# Design review: a nanobody against a helical face of a DUF3572 protein

One arginine gives this site its character. It sits on a target helix among mostly oily neighbours, so a binder has to satisfy a charged, polar group and a greasy surface in the same small area. The target is the DUF3572 domain-containing protein from Minwuia sp., a family whose name marks its function as unknown; the sequence below may be only one domain of it. The binder is a nanobody of 118 residues.

The complexes described here are models, and whether each mutation strengthens, weakens or maintains binding was decided by calculation, not by experiment.

Target sequence: MRDERPTIMALNAVQHIAADEHLLSAFVQQAGVTPAEVRDRIMEPEFQAGVMDFIMGDEQLALDFCAAFGHPPESLKAVRRALPGAGTEYY

Starting binder sequence: QVQLVEYGGGSVQAGGYLRLSCVASGSLLSHLPMGWYRQAPGKERELVASITIGGSTNYADSVKGRFTISRDNAKNTVYLQMNSLKPEDTAVYYCAAILPVFNLAVYWGQGTQVTVSS

Here is the predicted structure of the unmutated complex.
Amino acid sequence: MRDERPTIMALNAVQHIAADEHLLSAFVQQAGVTPAEVRDRIMEPEFQAGVMDFIMGDEQLALDFCAAFGHPPESLKAVRRALPGAGTEYY
Amino acid sequence: QVQLVEYGGGSVQAGGYLRLSCVASGSLLSHLPMGWYRQAPGKERELVASITIGGSTNYADSVKGRFTISRDNAKNTVYLQMNSLKPEDTAVYYCAAILPVFNLAVYWGQGTQVTVSS
């Protein structure tokens, strides 16, 4: 059975981002997409990786996300590794 | 694999009741909003009821006061209690995991037939 945890976490992350207009604005600007394109691309693994990179790029954002959705913060790296392009973190 | 399986469909007389169940694989229910959709012959699929992760519900006007959506995360199950059924409720009913902000269903069940006779 394919592990759906990375996809579900990315879906949780995009919901977290979209609930705050400042976060959504920052994400769509960083990703170079329109908000409408999020709808079309959210099930693409490469897009999901970009969502997780945005979340993980700010320590407080990552902690807030994990608390909001009940994810252990230590699971973020494992989820990111399961998505395309792992190991390209700037830090 | 994410799987959603609907149970409880069937035929009833007008004024009757049915309870649909949707069993989800994994931890899907505790992490995603859920919805029930229906599609009558020749019509577009429509959202009937939705429930958030936090338990807030929303209903189509055509079913308010008659249908109740609920969830039991321990059983990985979403329910649709359908009371005071009418012939126009006849449709295939689908369970879905949804992203309400995007008006998007990301996982679908196979559907279960509900038929309401006069």

Numbering runs sequentially along each chain. The arginine is target Arg39. In the starting model, binder CDR3 covers it: Phe102 lies against Arg39, Val14, Ala18 and Val38, Leu104 also rests on Arg39, and the backbones of Phe102 and Asn103 both hydrogen-bond to it. Further along CDR3, Leu99 covers target Leu11 and Gln15, while Val106 and Tyr107 meet Met43. CDR1 handles the other end of the site, with Leu28 and His31 on target Ile8 and Leu32 on Leu11. Each round below is compared with the working design, meaning the best one so far.

## Round 1: H31G

Once H31G is introduced in CDR1, the binder becomes a tighter binder, according to the prediction, and Gly31 enters the working design. His31 rested its ring on target Ile8 and used its backbone to hydrogen-bond to Asn12. Gly31 gives up the ring but keeps the backbone bond. Binder Leu32 now reaches Ile8, and Phe102 adds Ile42. A likely reason is that removing the bulky, polar ring lets oily Leu32 cover Ile8 instead.

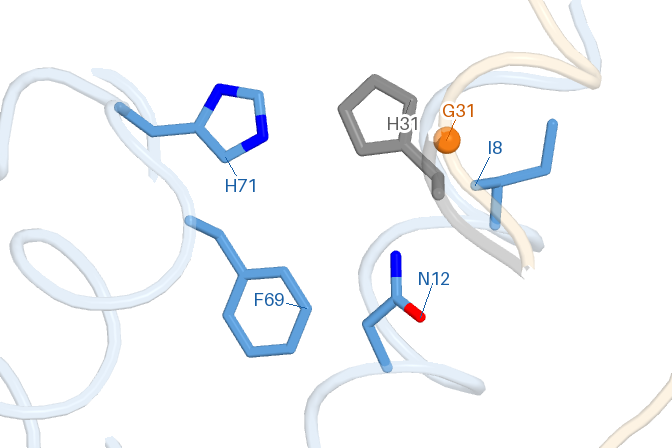
Close-up of H31G, with the old side chain in gray, the new one in orange and target residues Ile8, Asn12, Phe69 and His71 in blue. In every panel, a dashed line is a polar contact in that particular model; the discussion ignores those that don't recur across predictions.

## Round 2: P100E and L104R

P100E with L104R, both in CDR3: the pair weakens binding to the target in the computed ranking, so the working design stands. Pro100 only grazed target Gln15, and Glu100 does no more. Leu104 lay against Arg39; Arg104 instead uses its side chain to hydrogen-bond to the backbone of Arg39. One polar contact thus replaces an oily one. Perhaps that bond does not repay the cost of bringing two charged side chains to the interface, but the pair alone cannot say which mutation is responsible.

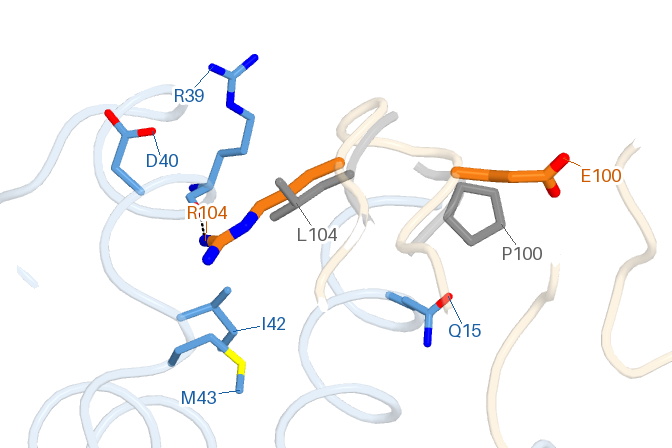
Close-up of P100E and L104R beside target residues Gln15, Arg39, Asp40, Ile42 and Met43.

## Round 3: P100E

Record for P100E on its own, with Leu104 kept. Predicted outcome: loss of affinity. The mutation is not carried forward. Glu100 gains a backbone hydrogen bond to target Gln15, something Pro100 lacked, but Asn103 loses its backbone bond to Arg39. The new acidic side chain finds no partner of its own on the target, which may be why the exchange does not pay. In this background, then, P100E is unfavorable even without L104R.

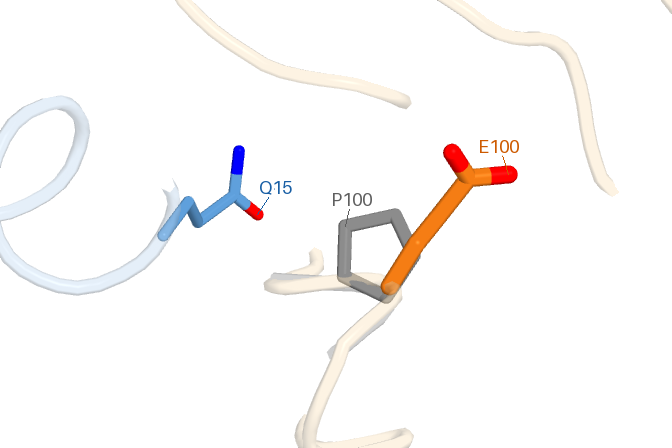
Close-up of P100E beside target residue Gln15.

## Round 4: I53T, P100Y, F102M and L104E

This round combines I53T in CDR2 with P100Y, F102M and L104E in CDR3. Together they are predicted to be strongly unfavorable for binding, and the working design is unchanged. Ile53 made only slight contact with target Asn12, and Pro100 with Gln15. Phe102 and Leu104 did far more, covering Arg39, with Phe102 also spanning Val14, Ala18, Val38 and Ile42. The model of the variant is too uncertain to show what replaces those contacts. Losing the aromatic ring at 102 and the oily side chain at 104 is a plausible cause, though the four mutations cannot be separated.

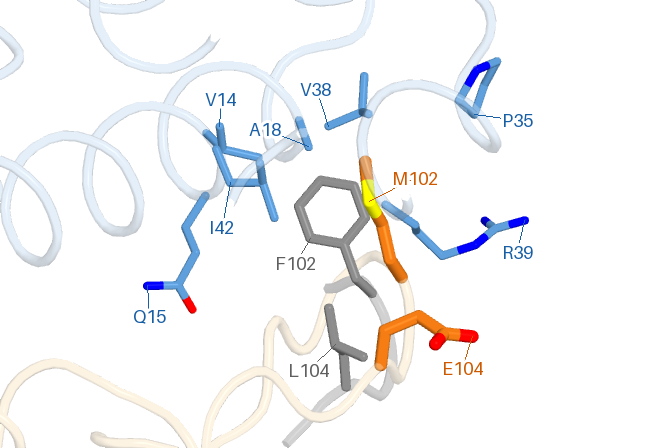
Close-up of F102M and L104E beside target residues Val14, Gln15, Ala18, Pro35, Val38, Arg39 and Ile42.

## Round 5: I53Q and Y107H

Due to I53Q in CDR2 and Y107H late in CDR3, the interaction is undermined in the prediction, and neither mutation is kept. Gln53 improves on Ile53 locally, turning a light touch on target Asn12 into a side-chain hydrogen bond. At the other position, Tyr107 lay firmly against Met43, and His107 only brushes it. The smaller, more polar histidine ring probably suits the oily methionine less well. On that reading the new bond at Asn12 does not make up the difference, but the two mutations were not tried apart.

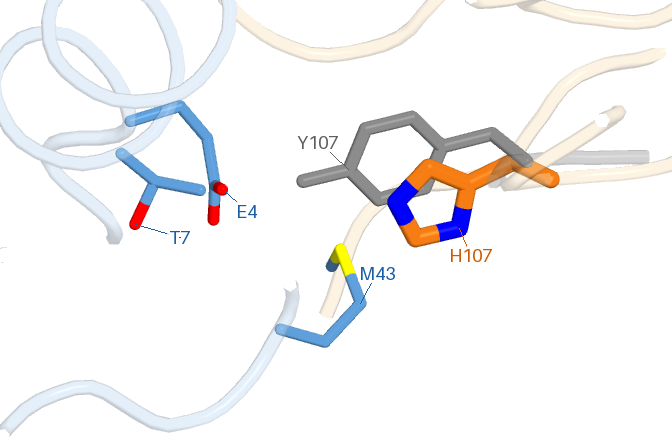
Close-up of Y107H beside target residues Glu4, Thr7 and Met43.

## Round 6: L104D and V106G

The change to L104D and V106G, both in CDR3, hurts binding badly by the computed ranking, and the working design carries on as before. Leu104 covered target Arg39 and Val106 covered Met43. The variant's pose is not reliable enough to read new contacts from. Aspartate replaces an oily surface with a charge, and glycine removes the valine side chain altogether, so a loss of apolar cover is the simplest inference. How much each mutation contributes is unknown.

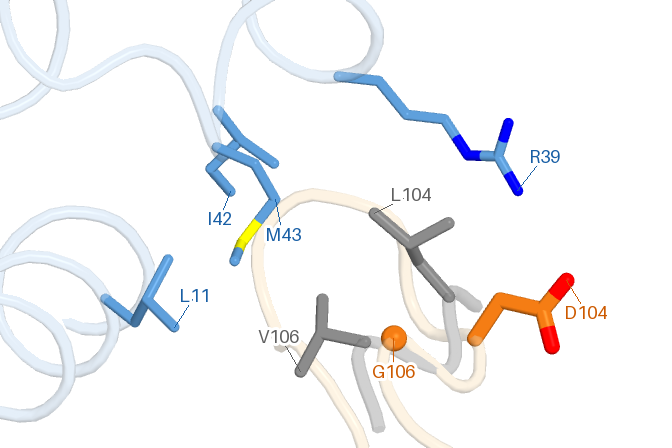
Close-up of L104D and V106G, laid onto the earlier design's pose, beside target residues Leu11, Arg39, Ile42 and Met43.

## Round 7: L28V, L29F, G31K and F102Y

Once L28V, L29F and G31K in CDR1 and F102Y in CDR3 are introduced, the binder becomes a tighter binder in the prediction. All four join the working design. Lys31 keeps the backbone bond to target Asn12, lies against Ile8 and His71, and hydrogen-bonds through its side chain to the backbone of Gly70. Val28 touches Ile8 more lightly than Leu28 did, and Phe29 has no lasting contact with the target.

Tyr102 still covers Ala18 and Arg39 but gives up Val14, Val38, Ile42 and the backbone bond to Arg39. Elsewhere Leu32 loosens and Asn103 loses its bond to Arg39, while Pro100 settles on Gln15, Val101 gains a backbone bond to Gln15, and Val106 reaches Leu11. The gain may come from this broader resettling around Gln15, but it belongs to the group, not to any one mutation.

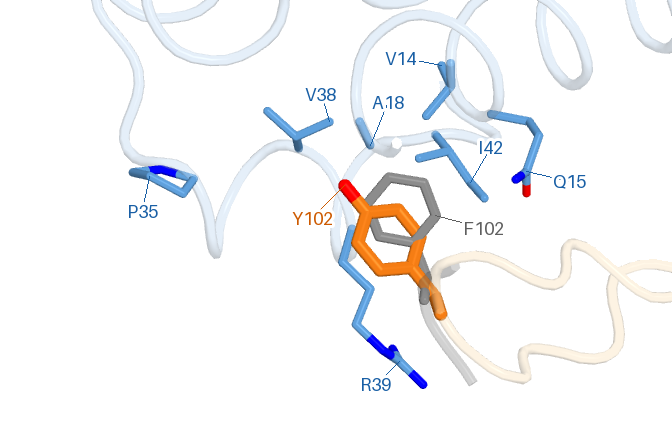
Close-up of F102Y beside target residues Val14, Gln15, Ala18, Pro35, Val38, Arg39 and Ile42.

## Round 8: P100E and L104R

P100E and L104R return together, now on the new background: modelled binding to the target is strengthened, and both are carried forward. Glu100 trades Pro100's contact with target Gln15 for a backbone hydrogen bond to the same residue. Arg104 hydrogen-bonds through its side chain to the backbone of Arg39, as in round 2, but now also lies along Ile42. Leu99 lets go of Leu11. The added contact with Ile42 may be part of why the pair fares better here. What is clear is that its value depends on the surrounding residues, though not on which of them.

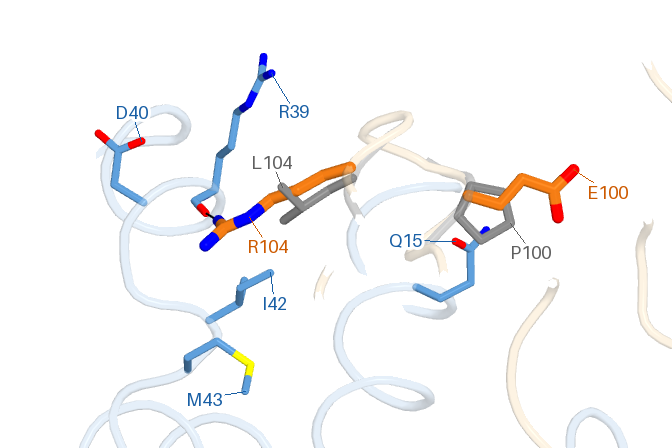
Close-up of P100E and L104R on the later background, beside target residues Gln15, Arg39, Asp40, Ile42 and Met43.

## Round 9: S27I, K31T, Y102W and R104V

Record for S27I and K31T in CDR1 with Y102W and R104V in CDR3. Predicted outcome: a large loss of affinity. The working design stays. Ser27 had only a faint contact with target Ile8, but Lys31 was bonded to Asn12 and to the backbones of Phe69 and Gly70, Tyr102 lay on Arg39, and Arg104 bonded to the backbone of Arg39. No trustworthy pose exists for the variant. Valine cannot make Arg104's side-chain hydrogen bond, which may contribute, but four changes at once leave the cause open.

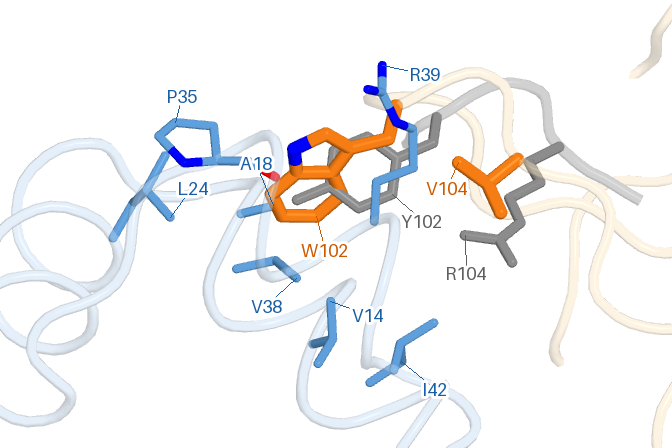
Close-up of Y102W and R104V beside target residues Val14, Ala18, Leu24, Pro35, Val38, Arg39 and Ile42.

## Round 10: S27T and K31A

S27T and K31A, both in CDR1, are together predicted to be very unfavorable for binding, and neither is adopted. Thr27 makes a fuller contact with target Ile8 than Ser27 did. Ala31, however, loses nearly everything Lys31 had: the contact with His71, the side-chain bonds to the backbones of Phe69 and Gly70, and the backbone bond to Asn12. Only light touches on Ile8 and Asn12 remain. The lost hydrogen bonds are the likeliest explanation, with the share due to S27T unknown.

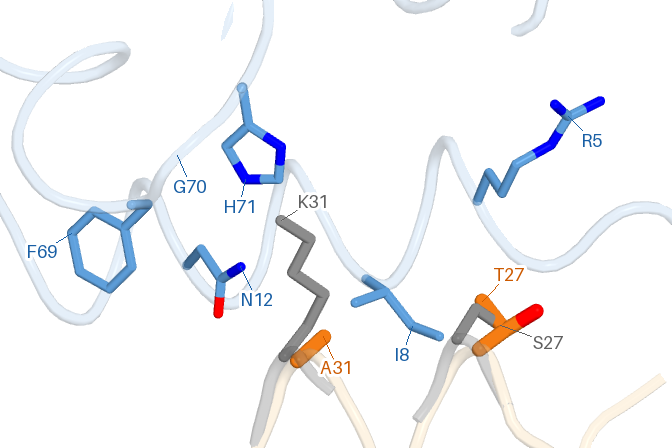
Close-up of S27T and K31A beside target residues Arg5, Ile8, Asn12, Phe69, Gly70 and His71.

## Round 11: K31G

Due to K31G in CDR1, the interaction is essentially undisturbed in the prediction, and the working design keeps Lys31. Glycine also gives up the lysine side chain's contacts, yet its backbone still hydrogen-bonds to target Asn12. Leu32 moves onto Ile8 and Leu11, and Leu99 onto Val14. These oily contacts may offset the lost polar ones. Set beside round 10, this suggests that losing the lysine side chain is not damaging in itself.

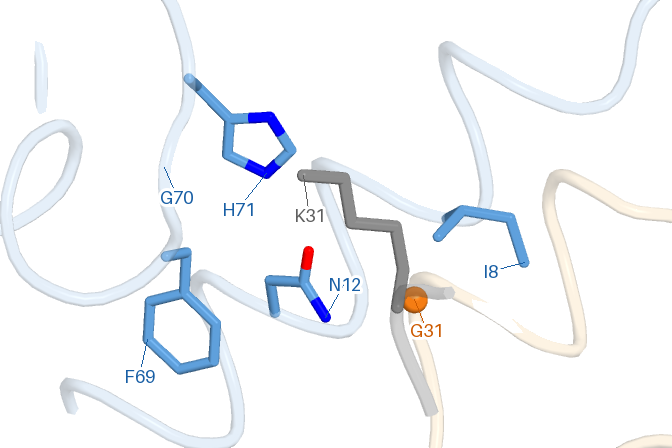
Close-up of K31G beside target residues Ile8, Asn12, Phe69, Gly70 and His71.

## Round 12: V28F and L99W

The change to V28F in CDR1 and L99W in CDR3 hurts binding severely, as computed, and is set aside. Val28 made only a light contact with target Ile8, while Leu99 lay against Gln15. The variant's placement is too doubtful to compare contacts. Both new side chains are much larger than the old ones, so crowding is a reasonable guess, but the round cannot tell which position suffers.

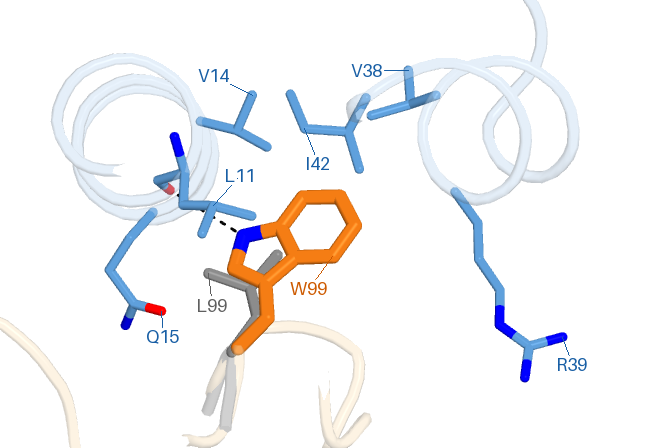
Close-up of L99W beside target residues Leu11, Val14, Gln15, Val38, Arg39 and Ile42.

## Round 13: L32F

Once L32F is introduced in CDR1, the binder becomes a much weaker binder by prediction, and Leu32 stays. Leu32 was only lightly in touch with target Leu11 and Asn12, so its own contacts do not account for so large a drop. The variant has no dependable pose to explain it either. Phenylalanine is bulkier, and may simply not fit here.

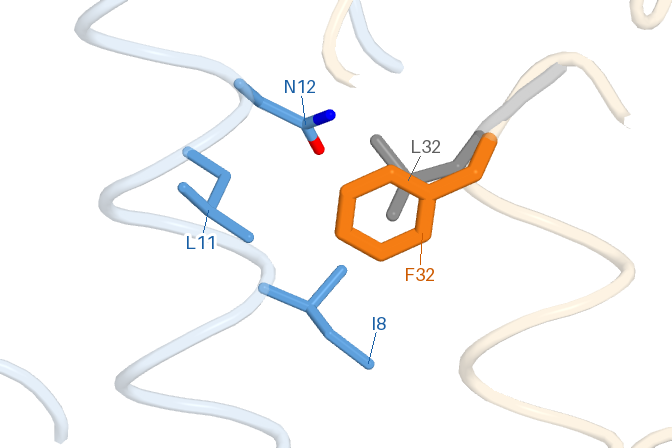
Close-up of L32F, laid onto the earlier design's pose, beside target residues Ile8, Leu11 and Asn12.

## Round 14: S27G, K31S, V101Y and Y102E

S27G and K31S in CDR1 with V101Y and Y102E in CDR3: the set greatly weakens predicted binding to the target, and the working design is retained. Tyr101 reaches widely, touching target Ala18, Leu24, Pro35, Val38 and Arg39 and bonding through its side chain to the backbone of Pro35. Glu102 forms a salt bridge with Arg39, and Ser31 keeps the backbone bond to Asn12. Against that, Val101's backbone bond to Gln15 disappears, as do Lys31's side-chain contacts. The added contacts do not explain the poor result. It does show that a salt bridge to Arg39 is no guarantee of a better prediction.

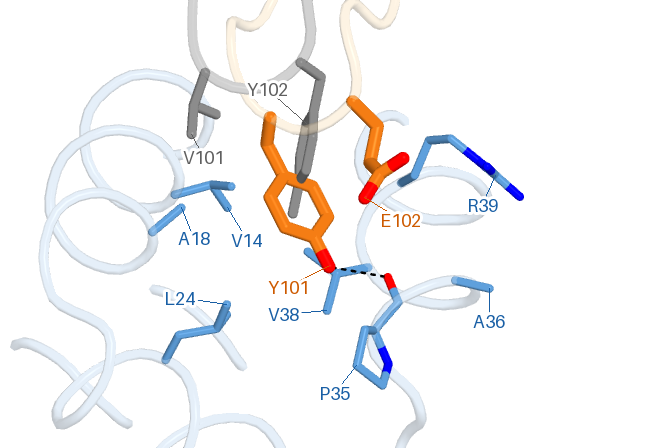
Close-up of V101Y and Y102E beside target residues Val14, Ala18, Leu24, Pro35, Ala36, Val38 and Arg39.

## Round 15: V101M and R104I

Record for V101M and R104I, both in CDR3. Predicted outcome: a large loss of affinity. Val101 and Arg104 therefore remain. Val101 fitted against target Gln15, Ala18 and Ala19 and bonded to Gln15 through its backbone; Arg104 bonded to the backbone of Arg39 and lay on Ile42. No replacement contacts can be read with confidence. Isoleucine can cover an oily surface but cannot supply arginine's side-chain hydrogen bond, a probable part of the loss. The effect of V101M is not isolated.

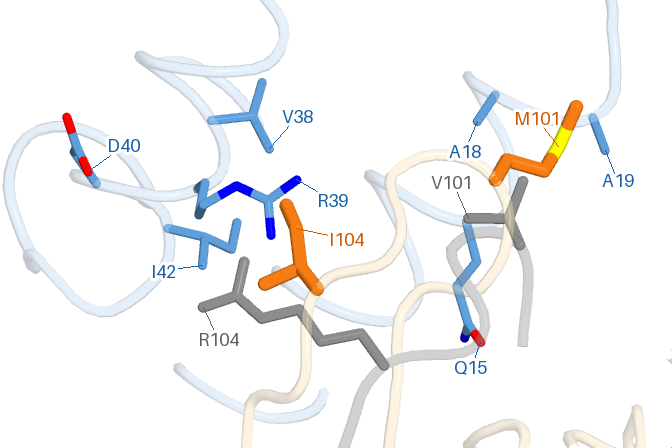
Close-up of V101M and R104I beside target residues Gln15, Ala18, Ala19, Val38, Arg39, Asp40 and Ile42.

## Round 16: G26R and K31G

G26R and K31G, both in CDR1, are together predicted to be favorable for binding, and both enter the working design. Gly31 again keeps only the backbone bond to target Asn12. Ser25 gains a hydrogen bond to Glu4, Leu32 returns to Ile8 and Leu99 to Leu11, while Val2 leaves Glu4. K31G alone was neutral on this same background, so G26R appears to make the difference, at least beside Gly31. Yet Arg26 has no steady contact with the target, and the contacts do not show how it helps.

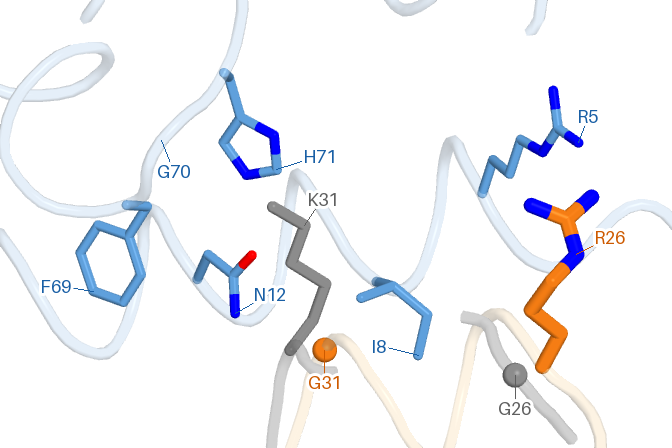
Close-up of G26R and K31G beside target residues Arg5, Ile8, Asn12, Phe69, Gly70 and His71.

## Round 17: L32F

Due to L32F, tried again now that Arg26 and Gly31 are in place, the interaction is badly undermined in the prediction, and the mutation is rejected. This time the pose can be read. Phe32 leaves target Ile8 for Leu11 and Gln15. Gly31 gains a backbone bond to Gln15, but Glu100 and Val101 both lose theirs, and Ser25 loses its bond to Glu4. The larger ring probably displaces neighbours that were better placed.

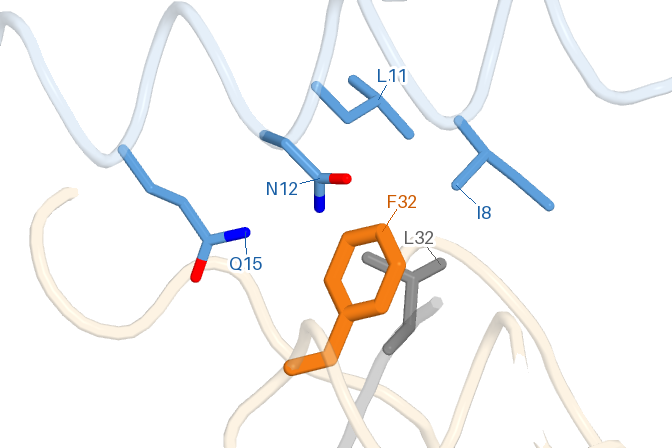
Close-up of L32F beside target residues Ile8, Leu11, Asn12 and Gln15.

## The design that stands

The best design is the one from round 16. It differs from the start by G26R, L28V, L29F, H31G, P100E, F102Y and L104R, and is predicted to bind far better than the starting nanobody.

Final binder sequence: QVQLVEYGGGSVQAGGYLRLSCVASRSVFSGLPMGWYRQAPGKERELVASITIGGSTNYADSVKGRFTISRDNAKNTVYLQMNSLKPEDTAVYYCAAILEVYNRAVYWGQGTQVTVSS

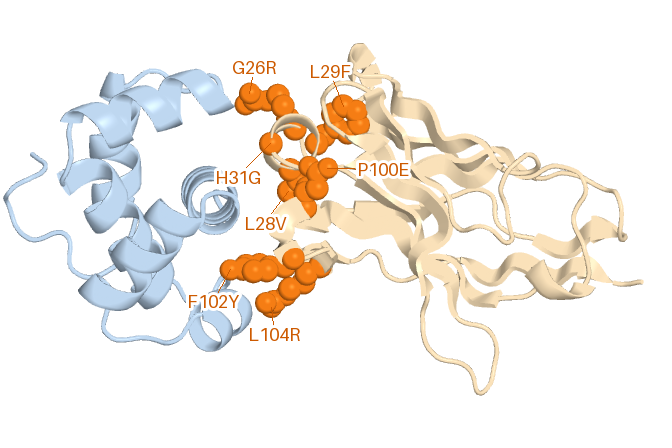
The whole final complex, with the target in pale blue, the binder in pale orange and the side chains that differ from the start as orange spheres.

## What this target wants from a binder

The predictions favor a CDR3 that mixes oily and polar contacts. Around target Arg39, they favor an aromatic residue at 102, where tyrosine sits in the final design; methionine, tryptophan and glutamate appear only in losing combinations. At 104, arginine can bond to the backbone of Arg39 and lie along Ile42. It helped only together with Glu100 and only on the later background, so the two are best treated as a pair that depends on context. Acidic or purely oily replacements at 104 all came in groups that lost.

Near Gln15 and the alanines, a compact valine at 101 and a leucine at 99 are the safe choices, since larger side chains there fared badly, though never alone. Val106 and Tyr107 supply cover for Met43, and the rounds that trimmed or swapped them also lost, again in company.

In CDR1, position 31 should keep its backbone bond to Asn12. Glycine does this without needing a side chain, and lysine is about as good in the one direct comparison. Leucine at 32 carries the clearest lesson: phenylalanine, tested alone on two backgrounds, was predicted to be much worse both times. Arginine at 26 looks helpful beside Gly31, for reasons the model does not reveal. Close by, polar Gln3, Ser25 and Ser27 all hydrogen-bond to the acidic Glu4 in the final model and deserve to be left alone.

The main thing to avoid is judging a mutation by its new contacts alone. A salt bridge to Arg39 and a hydrogen bond to Asn12 both appeared in variants predicted to be weaker. The predictions favor small, well-fitted side chains at the crowded positions, and retesting a promising pair whenever the background changes.